# Design review: a minibinder for a Bacteroidota cyclic nucleotide-binding domain

The target was a cyclic nucleotide-binding domain-containing protein from Bacteroidota, and the sequence used may represent one domain of it.

Target sequence: MSAFDVFSSLSLFRQVTHEDLLSLIPRITLDFCTYAPGERIMDEESEPLGLVYLLEGRVLGRHGDSRLYFGPGDLLTFAGLYGRDKRAYIGLEAIEKTRVLVVDAKSLLFLMQQHSAIMATYLGWLSDAADPVRCLHTLSERQHHVDDRP

Starting binder, 70 residues: SLLEALAEMMQFALDNARIARMVIEPDPERNALRVRLSLYDPDRGRYVIYDYFLTVDPDGEIVSMERRVN

In silico complex, binder last:
Amino acid sequence: MSAFDVFSSLSLFRQVTHEDLLSLIPRITLDFCTYAPGERIMDEESEPLGLVYLLEGRVLGRHGDSRLYFGPGDLLTFAGLYGRDKRAYIGLEAIEKTRVLVVDAKSLLFLMQQHSAIMATYLGWLSDAADPVRCLHTLSERQHHVDDRP
Amino acid sequence: SLLEALAEMMQFALDNARIARMVIEPDPERNALRVRLSLYDPDRGRYVIYDYFLTVDPDGEIVSMERRVN
Repeated sequence: MSAFDVFSSLSLFRQVTHEDLLSLIPRITLDFCTYAPGERIMDEESEPLGLVYLLEGRVLGRHGDSRLYFGPGDLLTFAGLYGRDKRAYIGLEAIEKTRVLVVDAKSLLFLMQQHSAIMATYLGWLSDAADPVRCLHTLSERQHHVDDRP
Repeated sequence: SLLEALAEMMQFALDNARIARMVIEPDPERNALRVRLSLYDPDRGRYVIYDYFLTVDPDGEIVSMERRVN
């Protein structure tokens, strides 16, 4: 899968035309990072990097003794970017060679200001995350992938 | 076009094991888009930064590209 296919298919841009996307990309910062197995992506309780898409690889999330597992297509961080506390509470570590796309909070805010569909998508994510039933279901699902790593 | 060029650079970065980071961002002073690559140079044992400055016309076609090594 090419990087262009991944970028153009990101859920943030699903309701954005190709023409609008072309006009927006030159006005924001896009940060593609590669992490080696075992490398720390984000420390527990640190300031969030931004909106983080997992493009390739697998990531372990930790908070105390709790462990959550993430795979390609997952959002590693999206909440907490605009909160008073600006803490990401969960730490992230690459389990294998991992590639992510980071869109910092300033760029994401600009995107939402320029295109209402982007804002609606982000608000939808936050609304779902605020639902305690959905949170419990998501945590249960991510805990069941402990031993499927190559 | 700009999107095609960026897609090729992204694919190159993903396929090249020495490239650890690629940052695409505006450079208002140059009226250009800067693509910054961080890649490992095994002969020097360190990371080297390459900056590509892309100037685009109103139709989205790249009209110039300048490379700098840092």

The site combined a largely hydrophobic helical surface, including target Phe4, Phe7, Leu22, Ile25 and Pro26, with an exposed strand running from Leu30 to Tyr35 and the nearby Arg99. The starting binder laid its first helix against the helical surface and paired its first strand with the target's strand through backbone hydrogen bonds.

All structures and binding effects described here were inferred by computation, and none was observed experimentally. Each candidate was built on, and compared with, the best design up to that point, called the baseline.

## 1. Arg18Asp/Ala20Tyr

The predicted effect of Arg18Asp/Ala20Tyr on binding, judged against the starting design, was an improvement. Binder position 18, in a loop, had no steady target contact as either residue. Position 20, in the first strand, kept its backbone hydrogen bond with target Thr34, and binder Val23 gained contact with target Asp31.

Tyrosine favors strand conformations more than alanine does and may have steadied the pairing, but the contacts did not reveal which substitution mattered. Both were carried into the new baseline.

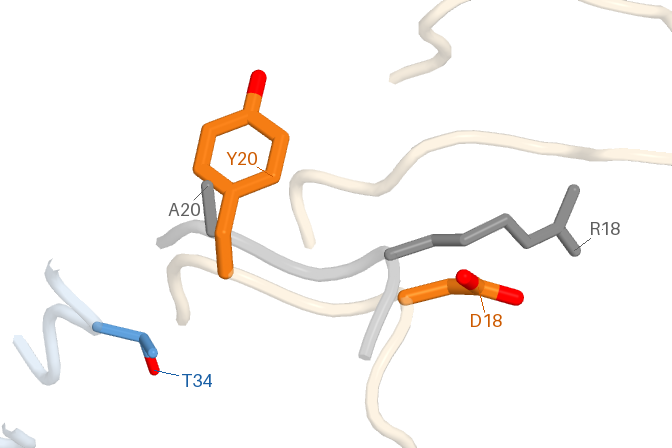
Arg18Asp/Ala20Tyr with target Thr34, showing old side chains in gray, new ones in orange and target residues in blue. In every panel, a dashed line is a polar contact in that particular model; the text counts only contacts that most of the models share.

## 2. Ala13Val

Ala13Val seemed to leave predicted affinity intact. In the binder's first helix, Ala13 had only grazed target Arg99, whereas Val13 formed a backbone hydrogen bond to it. Neighboring Leu14 lost its own backbone bond to that arginine, so the interaction had apparently just moved by one residue. Binder Tyr20 also gained a backbone hydrogen bond to target Thr34, without evident benefit. The baseline stood.

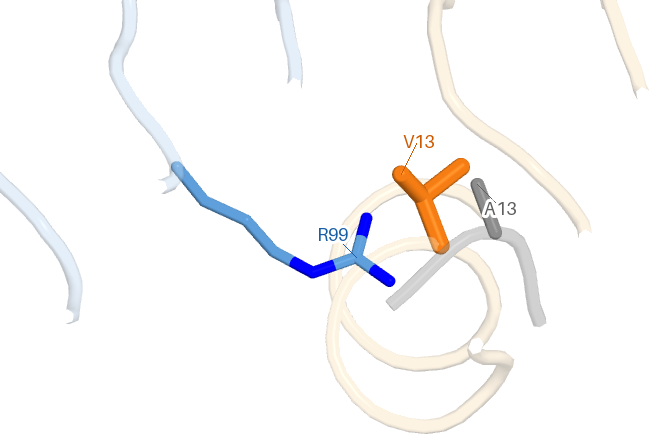
Ala13Val beside target Arg99.

## 3. Glu25Ser

The computed consequence of Glu25Ser was preserved binding. Glu25, in the binder's first strand, had both touched target Thr29 and hydrogen-bonded to it. The shorter serine kept the contact but lost the bond, which suggested that the bond contributed little, as is common where water can compete. The substitution was not adopted.

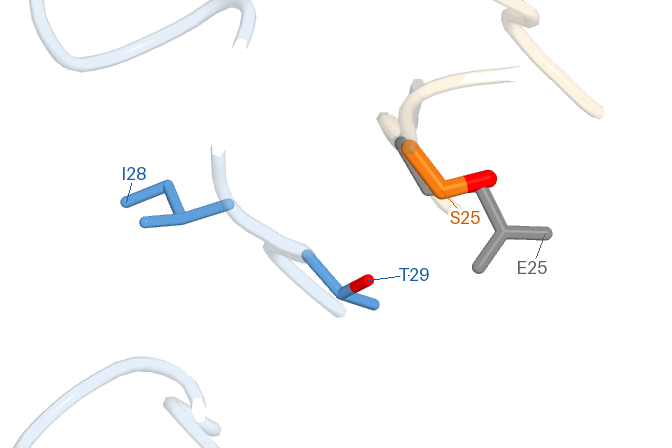
Glu25Ser with target Ile28 and Thr29.

## 4. Asp15Glu/Glu25Ser

The Asp15Glu/Glu25Ser variant was predicted to engage the target about as strongly as the baseline did. Ser25 again rested against target Thr29 without a hydrogen bond. Binder position 15, in the first helix, had no steady target contact with either acidic side chain, so the extra length apparently reached nothing useful. Neither substitution was kept.

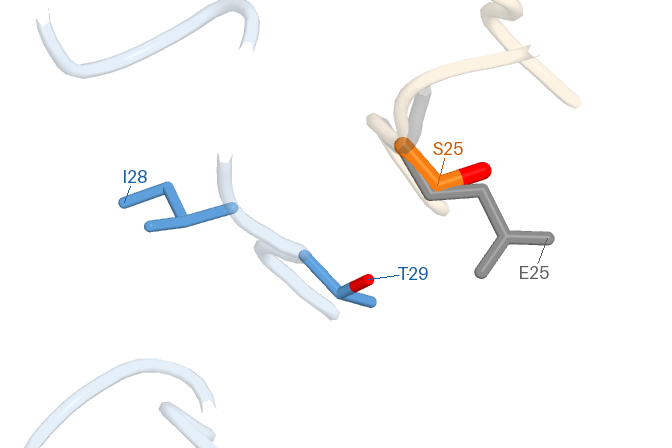
The Glu25Ser substitution of this pair, near target Ile28 and Thr29.

## 5. Glu4Asp

Under Glu4Asp, the modelled affinity hardly moved. Glu4, in the binder's first helix, had only brushed target Ala3, and the shorter aspartate made no steady contact. Binder Met10 also lost contact with target Phe7, at no apparent cost. Position 4 looked peripheral, and the baseline was unchanged.

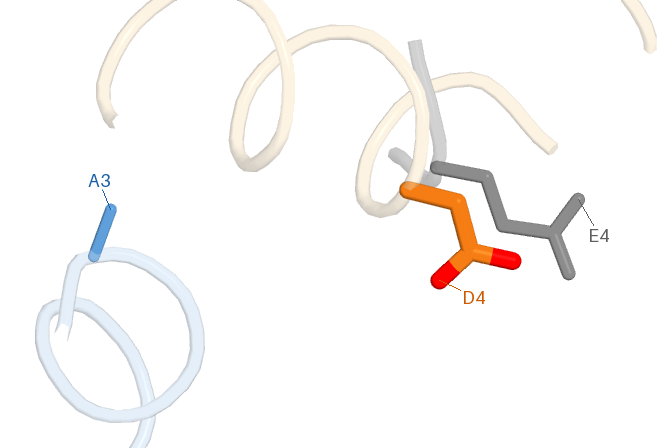
Glu4Asp near target Ala3.

## 6. Ser1Asp/Leu14Val

When the binder took on Ser1Asp/Leu14Val, the predicted result was an improvement in binding. Ser1, at the binder's N-terminus, had made no steady contact, while Asp1 hydrogen-bonded to target His18 and lay against Leu22. In the first helix, Val14 stayed in contact with target Arg99 but lacked the backbone hydrogen bond made by Leu14. Binder Leu2 gained contact with target Pro26, and Val23 left Asp31.

Aspartate can both accept a hydrogen bond from histidine and cap the start of a helix, which made it a plausible source of the gain, although it was not tested alone. Both substitutions entered the baseline.

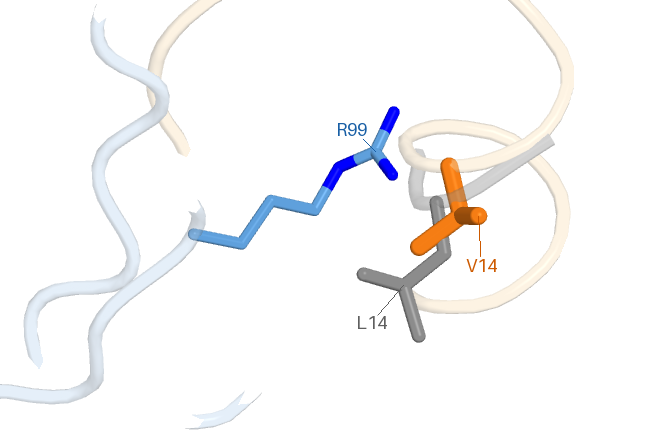
Leu14Val beside target Arg99.

## 7. Leu3Gln/Leu6Ala

The predicted effect of Leu3Gln/Leu6Ala was a large reduction in binding. Both positions lay in the binder's first helix. Leu3 had nestled among target Phe7, His18, Leu21, Leu22 and Ile25, with Leu6 also against Phe7. In the candidate the pose shifted, leaving Gln3 against target Leu22 and Pro26, and Ala6 against Pro26.

Binder Asp1 and Leu2 lost their contacts, and new ones made by Met10 and Gln11 did not compensate. Exchanging the leucines for a polar residue and a small one probably removed the hydrophobic bulk that positioned the helix. The candidate was dropped.

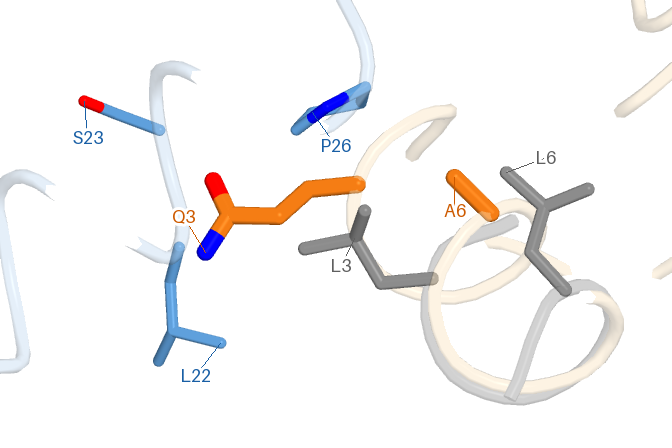
Leu3Gln/Leu6Ala with target Leu22, Ser23 and Pro26, the old binder laid onto the new pose.

## 8. Tyr20Lys/Pro26Leu

Tyr20Lys/Pro26Leu seemed to diminish predicted affinity sharply. Binder Lys20 kept the strand pairing with target Thr34, added a hydrogen bond to its backbone and formed a salt bridge with Glu39. Further along the strand, binder Pro26 had sat against target Arg27 and Ile28, but Leu26 met target Pro26 instead. Binder Asp1 and Leu2 lost their contacts, while Ala13, Val23 and Ile24 gained some.

Losing the rigid proline may have disturbed that end of the interface, though losing the tyrosine could also have mattered. The added polar contacts did not make up the difference, and the baseline stood.

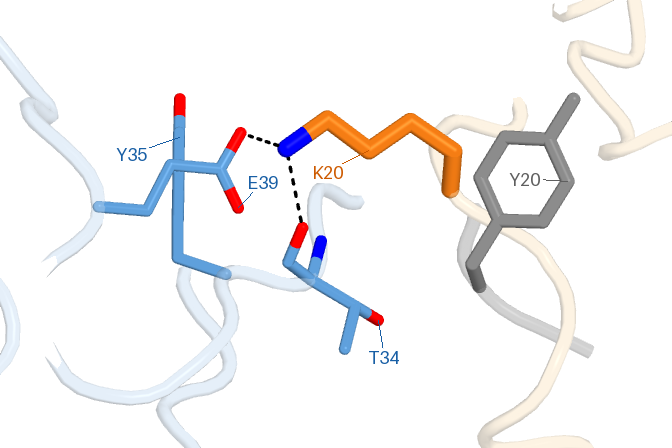
Tyr20Lys with target Thr34, Tyr35 and Glu39.

## 9. Leu2Arg/Glu4Arg

The modelled consequence of Leu2Arg/Glu4Arg was greatly weakened binding. Binder Leu2 had rested on target Pro26, whereas Arg2 only skimmed Leu22, Ser23 and Pro26. Position 4 had no steady contact before or after. Binder Asp1 lost target His18 and Leu22, and Leu3 lost Phe7, although Leu6, Met10 and Val23 found new contacts.

Arginine was probably a poor match for this nonpolar surface, and positive charges near a helix's N-terminus also oppose its dipole. Neither substitution was carried forward.

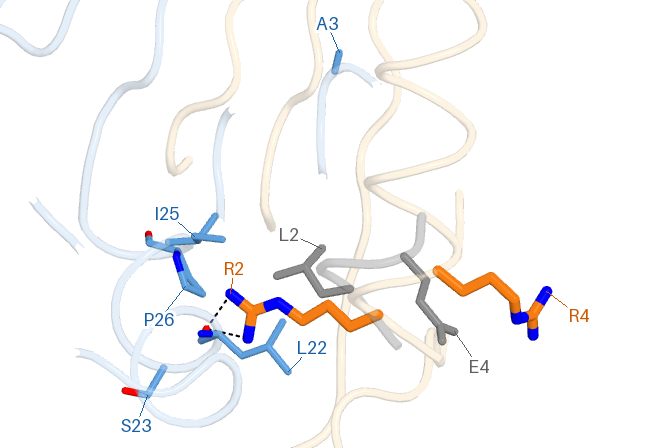
Leu2Arg/Glu4Arg with target Ala3, Leu22, Ser23, Ile25 and Pro26.

## 10. Leu3Gln/Ala7Gln

The Leu3Gln/Ala7Gln variant was predicted to engage the target far less strongly than the baseline did. Binder Gln3 touched target Phe4 and Leu22 but gave up Phe7, His18, Leu21 and Ile25. One helical turn away, Gln7 reached target Phe4, where Ala7 had lightly touched Ser2 and Ala3. Binder Asp1 again lost its contacts.

Together with candidate 7, this suggested that the hydrophobic pocket disfavored a polar amide at position 3, although Leu3Gln was never tested alone. The baseline was retained.

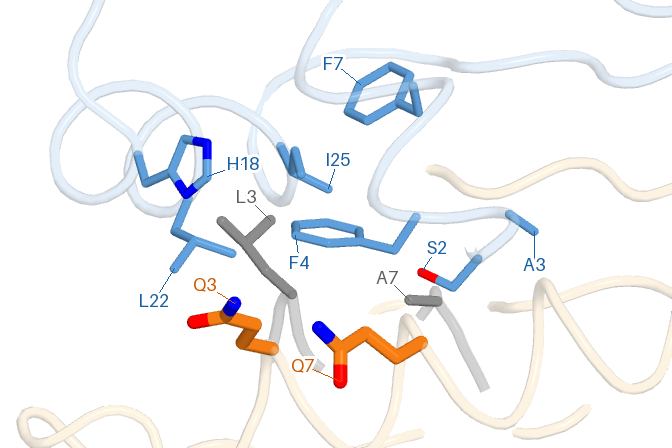
Leu3Gln/Ala7Gln among target Ser2, Ala3, Phe4, Phe7, His18, Leu22 and Ile25.

## 11. Leu6Val

Under Leu6Val, predicted affinity moved downward. Binder Val6 still touched target Phe7, as leucine had, and binder Val23 gained contact with target Asp31, so no lost contact explained the result. Valine is smaller and branches at its beta carbon, which may have loosened the fit or destabilized the helix. Leu6 stayed.

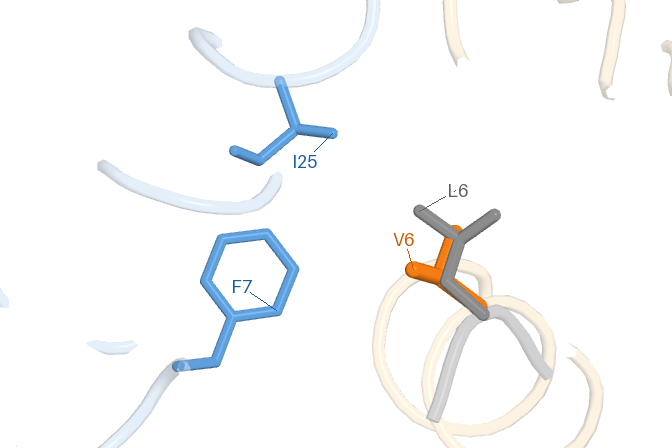
Leu6Val with target Phe7 and Ile25.

## 12. Leu6Ile

When the binder took on Leu6Ile, the computed result was a loss of binding strength. The contact with target Phe7 again survived. Isoleucine matches leucine in size but shares valine's beta branching, so shape or helix preference explained the two results better than volume did. The substitution was not kept.

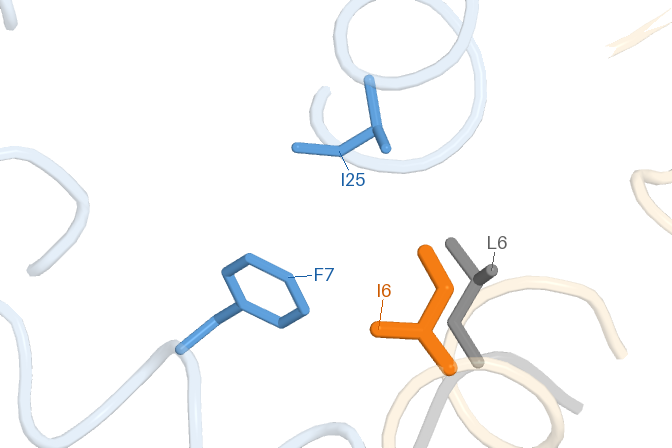
Leu6Ile with target Phe7 and Ile25.

## 13. Asp1Gln/Leu6Trp

The predicted effect of Asp1Gln/Leu6Trp on binding was a large reduction. In the baseline, binder Asp1 had engaged target His18 and Leu22, and Leu6 had met Phe7. The candidate could not be placed reliably on the target, so no new contacts could be assigned. Tryptophan may have been too bulky, and glutamine lacked aspartate's charge and capping ability, but these explanations could not be separated. The baseline held.

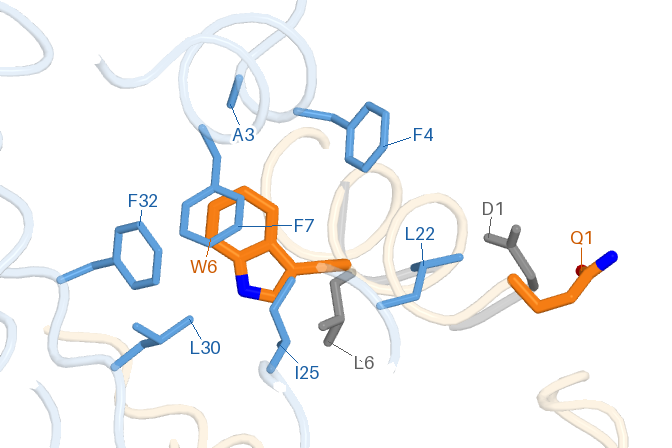
Asp1Gln/Leu6Trp with target Ala3, Phe4, Phe7, Leu22, Ile25, Leu30 and Phe32.

## 14. Val14Glu

Val14Glu seemed to enhance predicted affinity. Binder Val14 had simply leaned against target Arg99, while Glu14 formed a salt bridge with it. Elsewhere, binder Leu2 gained target Ile25, Leu3 gained Phe4, and Asp18 formed a backbone hydrogen bond to Lys97.

This substitution was made alone, so the gain could be credited to it. The likely reason was that glutamate complemented the arginine's charge, as neither leucine nor valine could, while also suiting a helix better than valine. It joined the baseline.

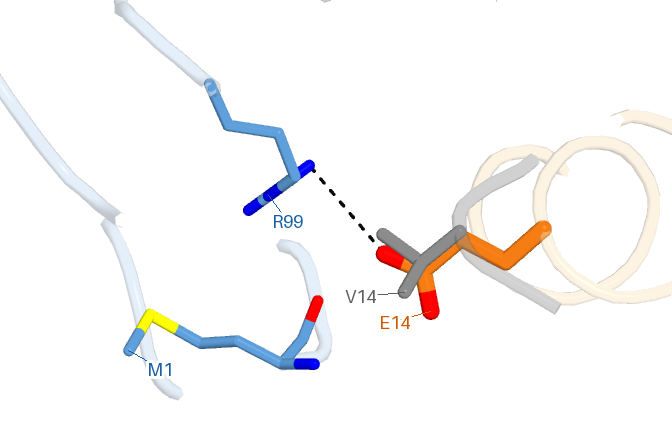
Val14Glu with target Met1 and Arg99.

## 15. Leu2Tyr/Leu33Asp

The predicted consequence of Leu2Tyr/Leu33Asp was weakened binding. Binder Tyr2 kept leucine's contacts with target Ile25 and Pro26. Asp33, in the binder's second strand, still touched target Pro26. The contact partners therefore did not explain the loss, but a carboxylate is costly to bury against a proline ring and is a poor strand former. The pair was set aside.

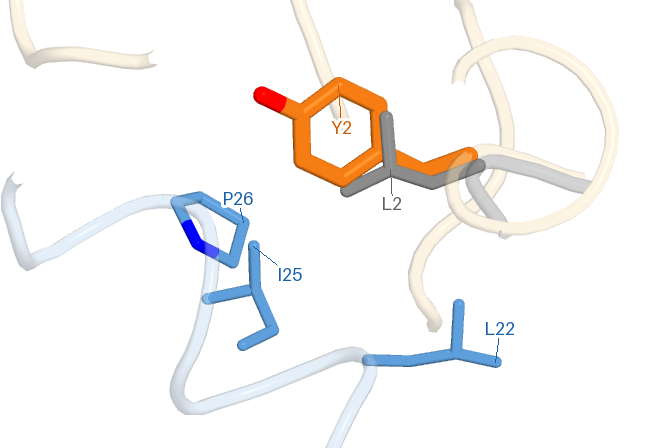
Leu2Tyr with target Leu22, Ile25 and Pro26.

## 16. Leu2Tyr/Glu25Asp

The Leu2Tyr/Glu25Asp variant was predicted to engage the target about as strongly as the baseline did. Binder Tyr2 retained target Ile25 and Pro26, and also touched Leu22 and hydrogen-bonded to its backbone. Asp25 lay against target Thr29, as glutamate had. Binder Ala7 and Pro26 gained contacts, while Leu3 lost target His18.

Tyrosine thus appeared tolerable at position 2, which pointed to Leu33Asp as the likelier cause of the previous loss. The baseline was unchanged.

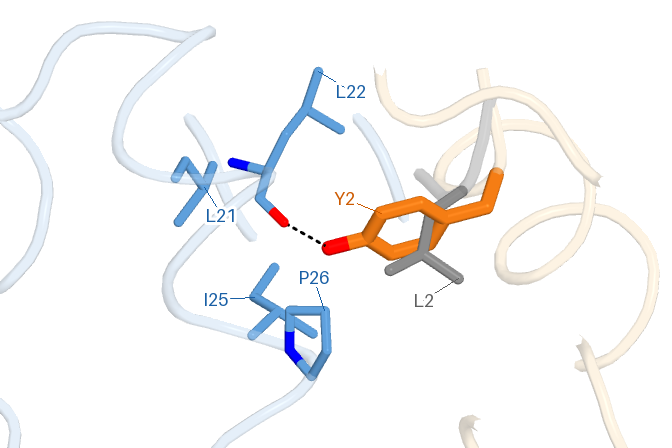
Leu2Tyr with target Leu21, Leu22, Ile25 and Pro26.

## 17. Leu6Asn/Ile19Arg

Under Leu6Asn/Ile19Arg, modelled affinity fell steeply. In this baseline, binder Leu6 only lightly touched target Ala3 and Ile25. Asn6 instead met Ser2, Ala3 and Phe4, hydrogen-bonding to the Ala3 backbone. In the binder's loop, Arg19 kept isoleucine's contact with target Ala36 and added a salt bridge with Glu39.

Meanwhile, binder Asp1 lost target His18 and Leu22, and Leu2 lost Ile25. Asparagine, polar and a weak helix former, may have unsettled the helix, in keeping with the other replacements of Leu6, though Arg19 could have contributed. Neither was adopted.

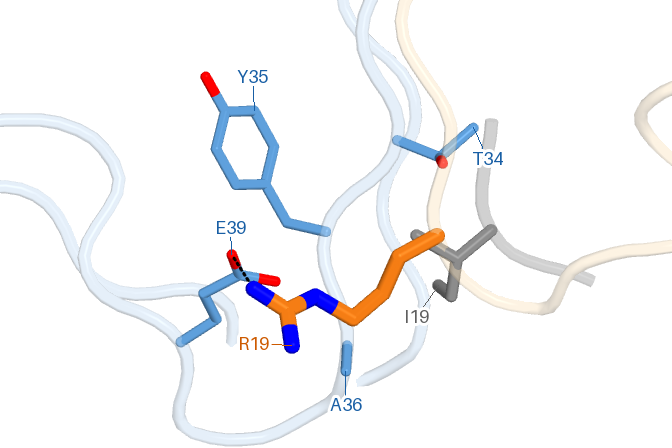
Ile19Arg with target Thr34, Tyr35, Ala36 and Glu39.

## The best design and what the target favored

Candidate 14 was the best overall, differing from the start by Ser1Asp/Leu14Glu/Arg18Asp/Ala20Tyr. It was predicted to bind far better than the starting design, with a confidently modelled interface.

Final binder sequence: DLLEALAEMMQFAEDNADIYRMVIEPDPERNALRVRLSLYDPDRGRYVIYDYFLTVDPDGEIVSMERRVN

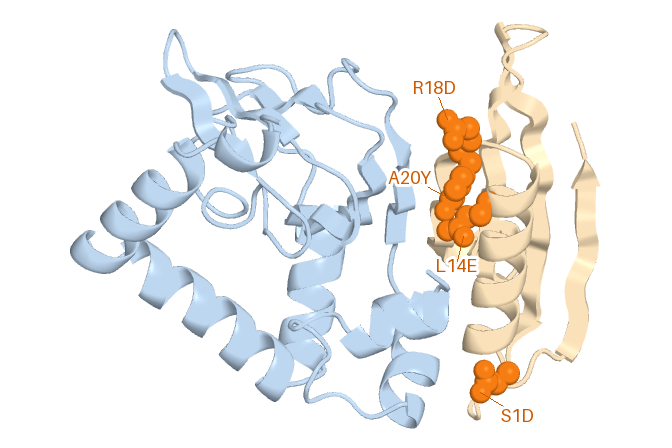
The whole final complex, with the target in pale blue, the binder in pale orange and side chains that differ from the start as orange spheres.

The predictions favored a hydrophobic start to the binder's first helix. Leu3 sat among target Phe4, Phe7, His18, Leu22 and Ile25, and position 2 accepted leucine or tyrosine against Ile25 and Pro26. Leucine was preferred at position 6 despite its modest direct contact. Binder Met10 covered target Phe32, and Leu33 covered Pro26.

Around this core, the predictions favored acidic residues facing the target's histidine and basic side chains: Asp1 at His18, Glu14 at Arg99 and Asp18, which formed a salt bridge with Lys97 in the final model. Of these, only Glu14 was tested alone. Binder Tyr20, Met22 and Ile24 paired by their backbones with target Thr34, Phe32 and Leu30. That strand was supported by a hydrogen bond from Tyr20 to target Arg99, a salt bridge from Arg21 to Asp31, and binder Pro26 against Arg27 and Ile28. Positions 4, 13, 15 and 25 tolerated the modest changes tried.

The predictions argued against beta-branched residues at position 6. On the evidence of paired substitutions, they also disfavored small, bulky or polar residues there, arginine at 2, glutamine at 3, aspartate at 33, and replacing Tyr20 and Pro26 together. Salt bridges to target Glu39 did not rescue candidates whose helix tip had lost its contacts, so the predictions favored securing that anchor before adding charge pairs at the rim.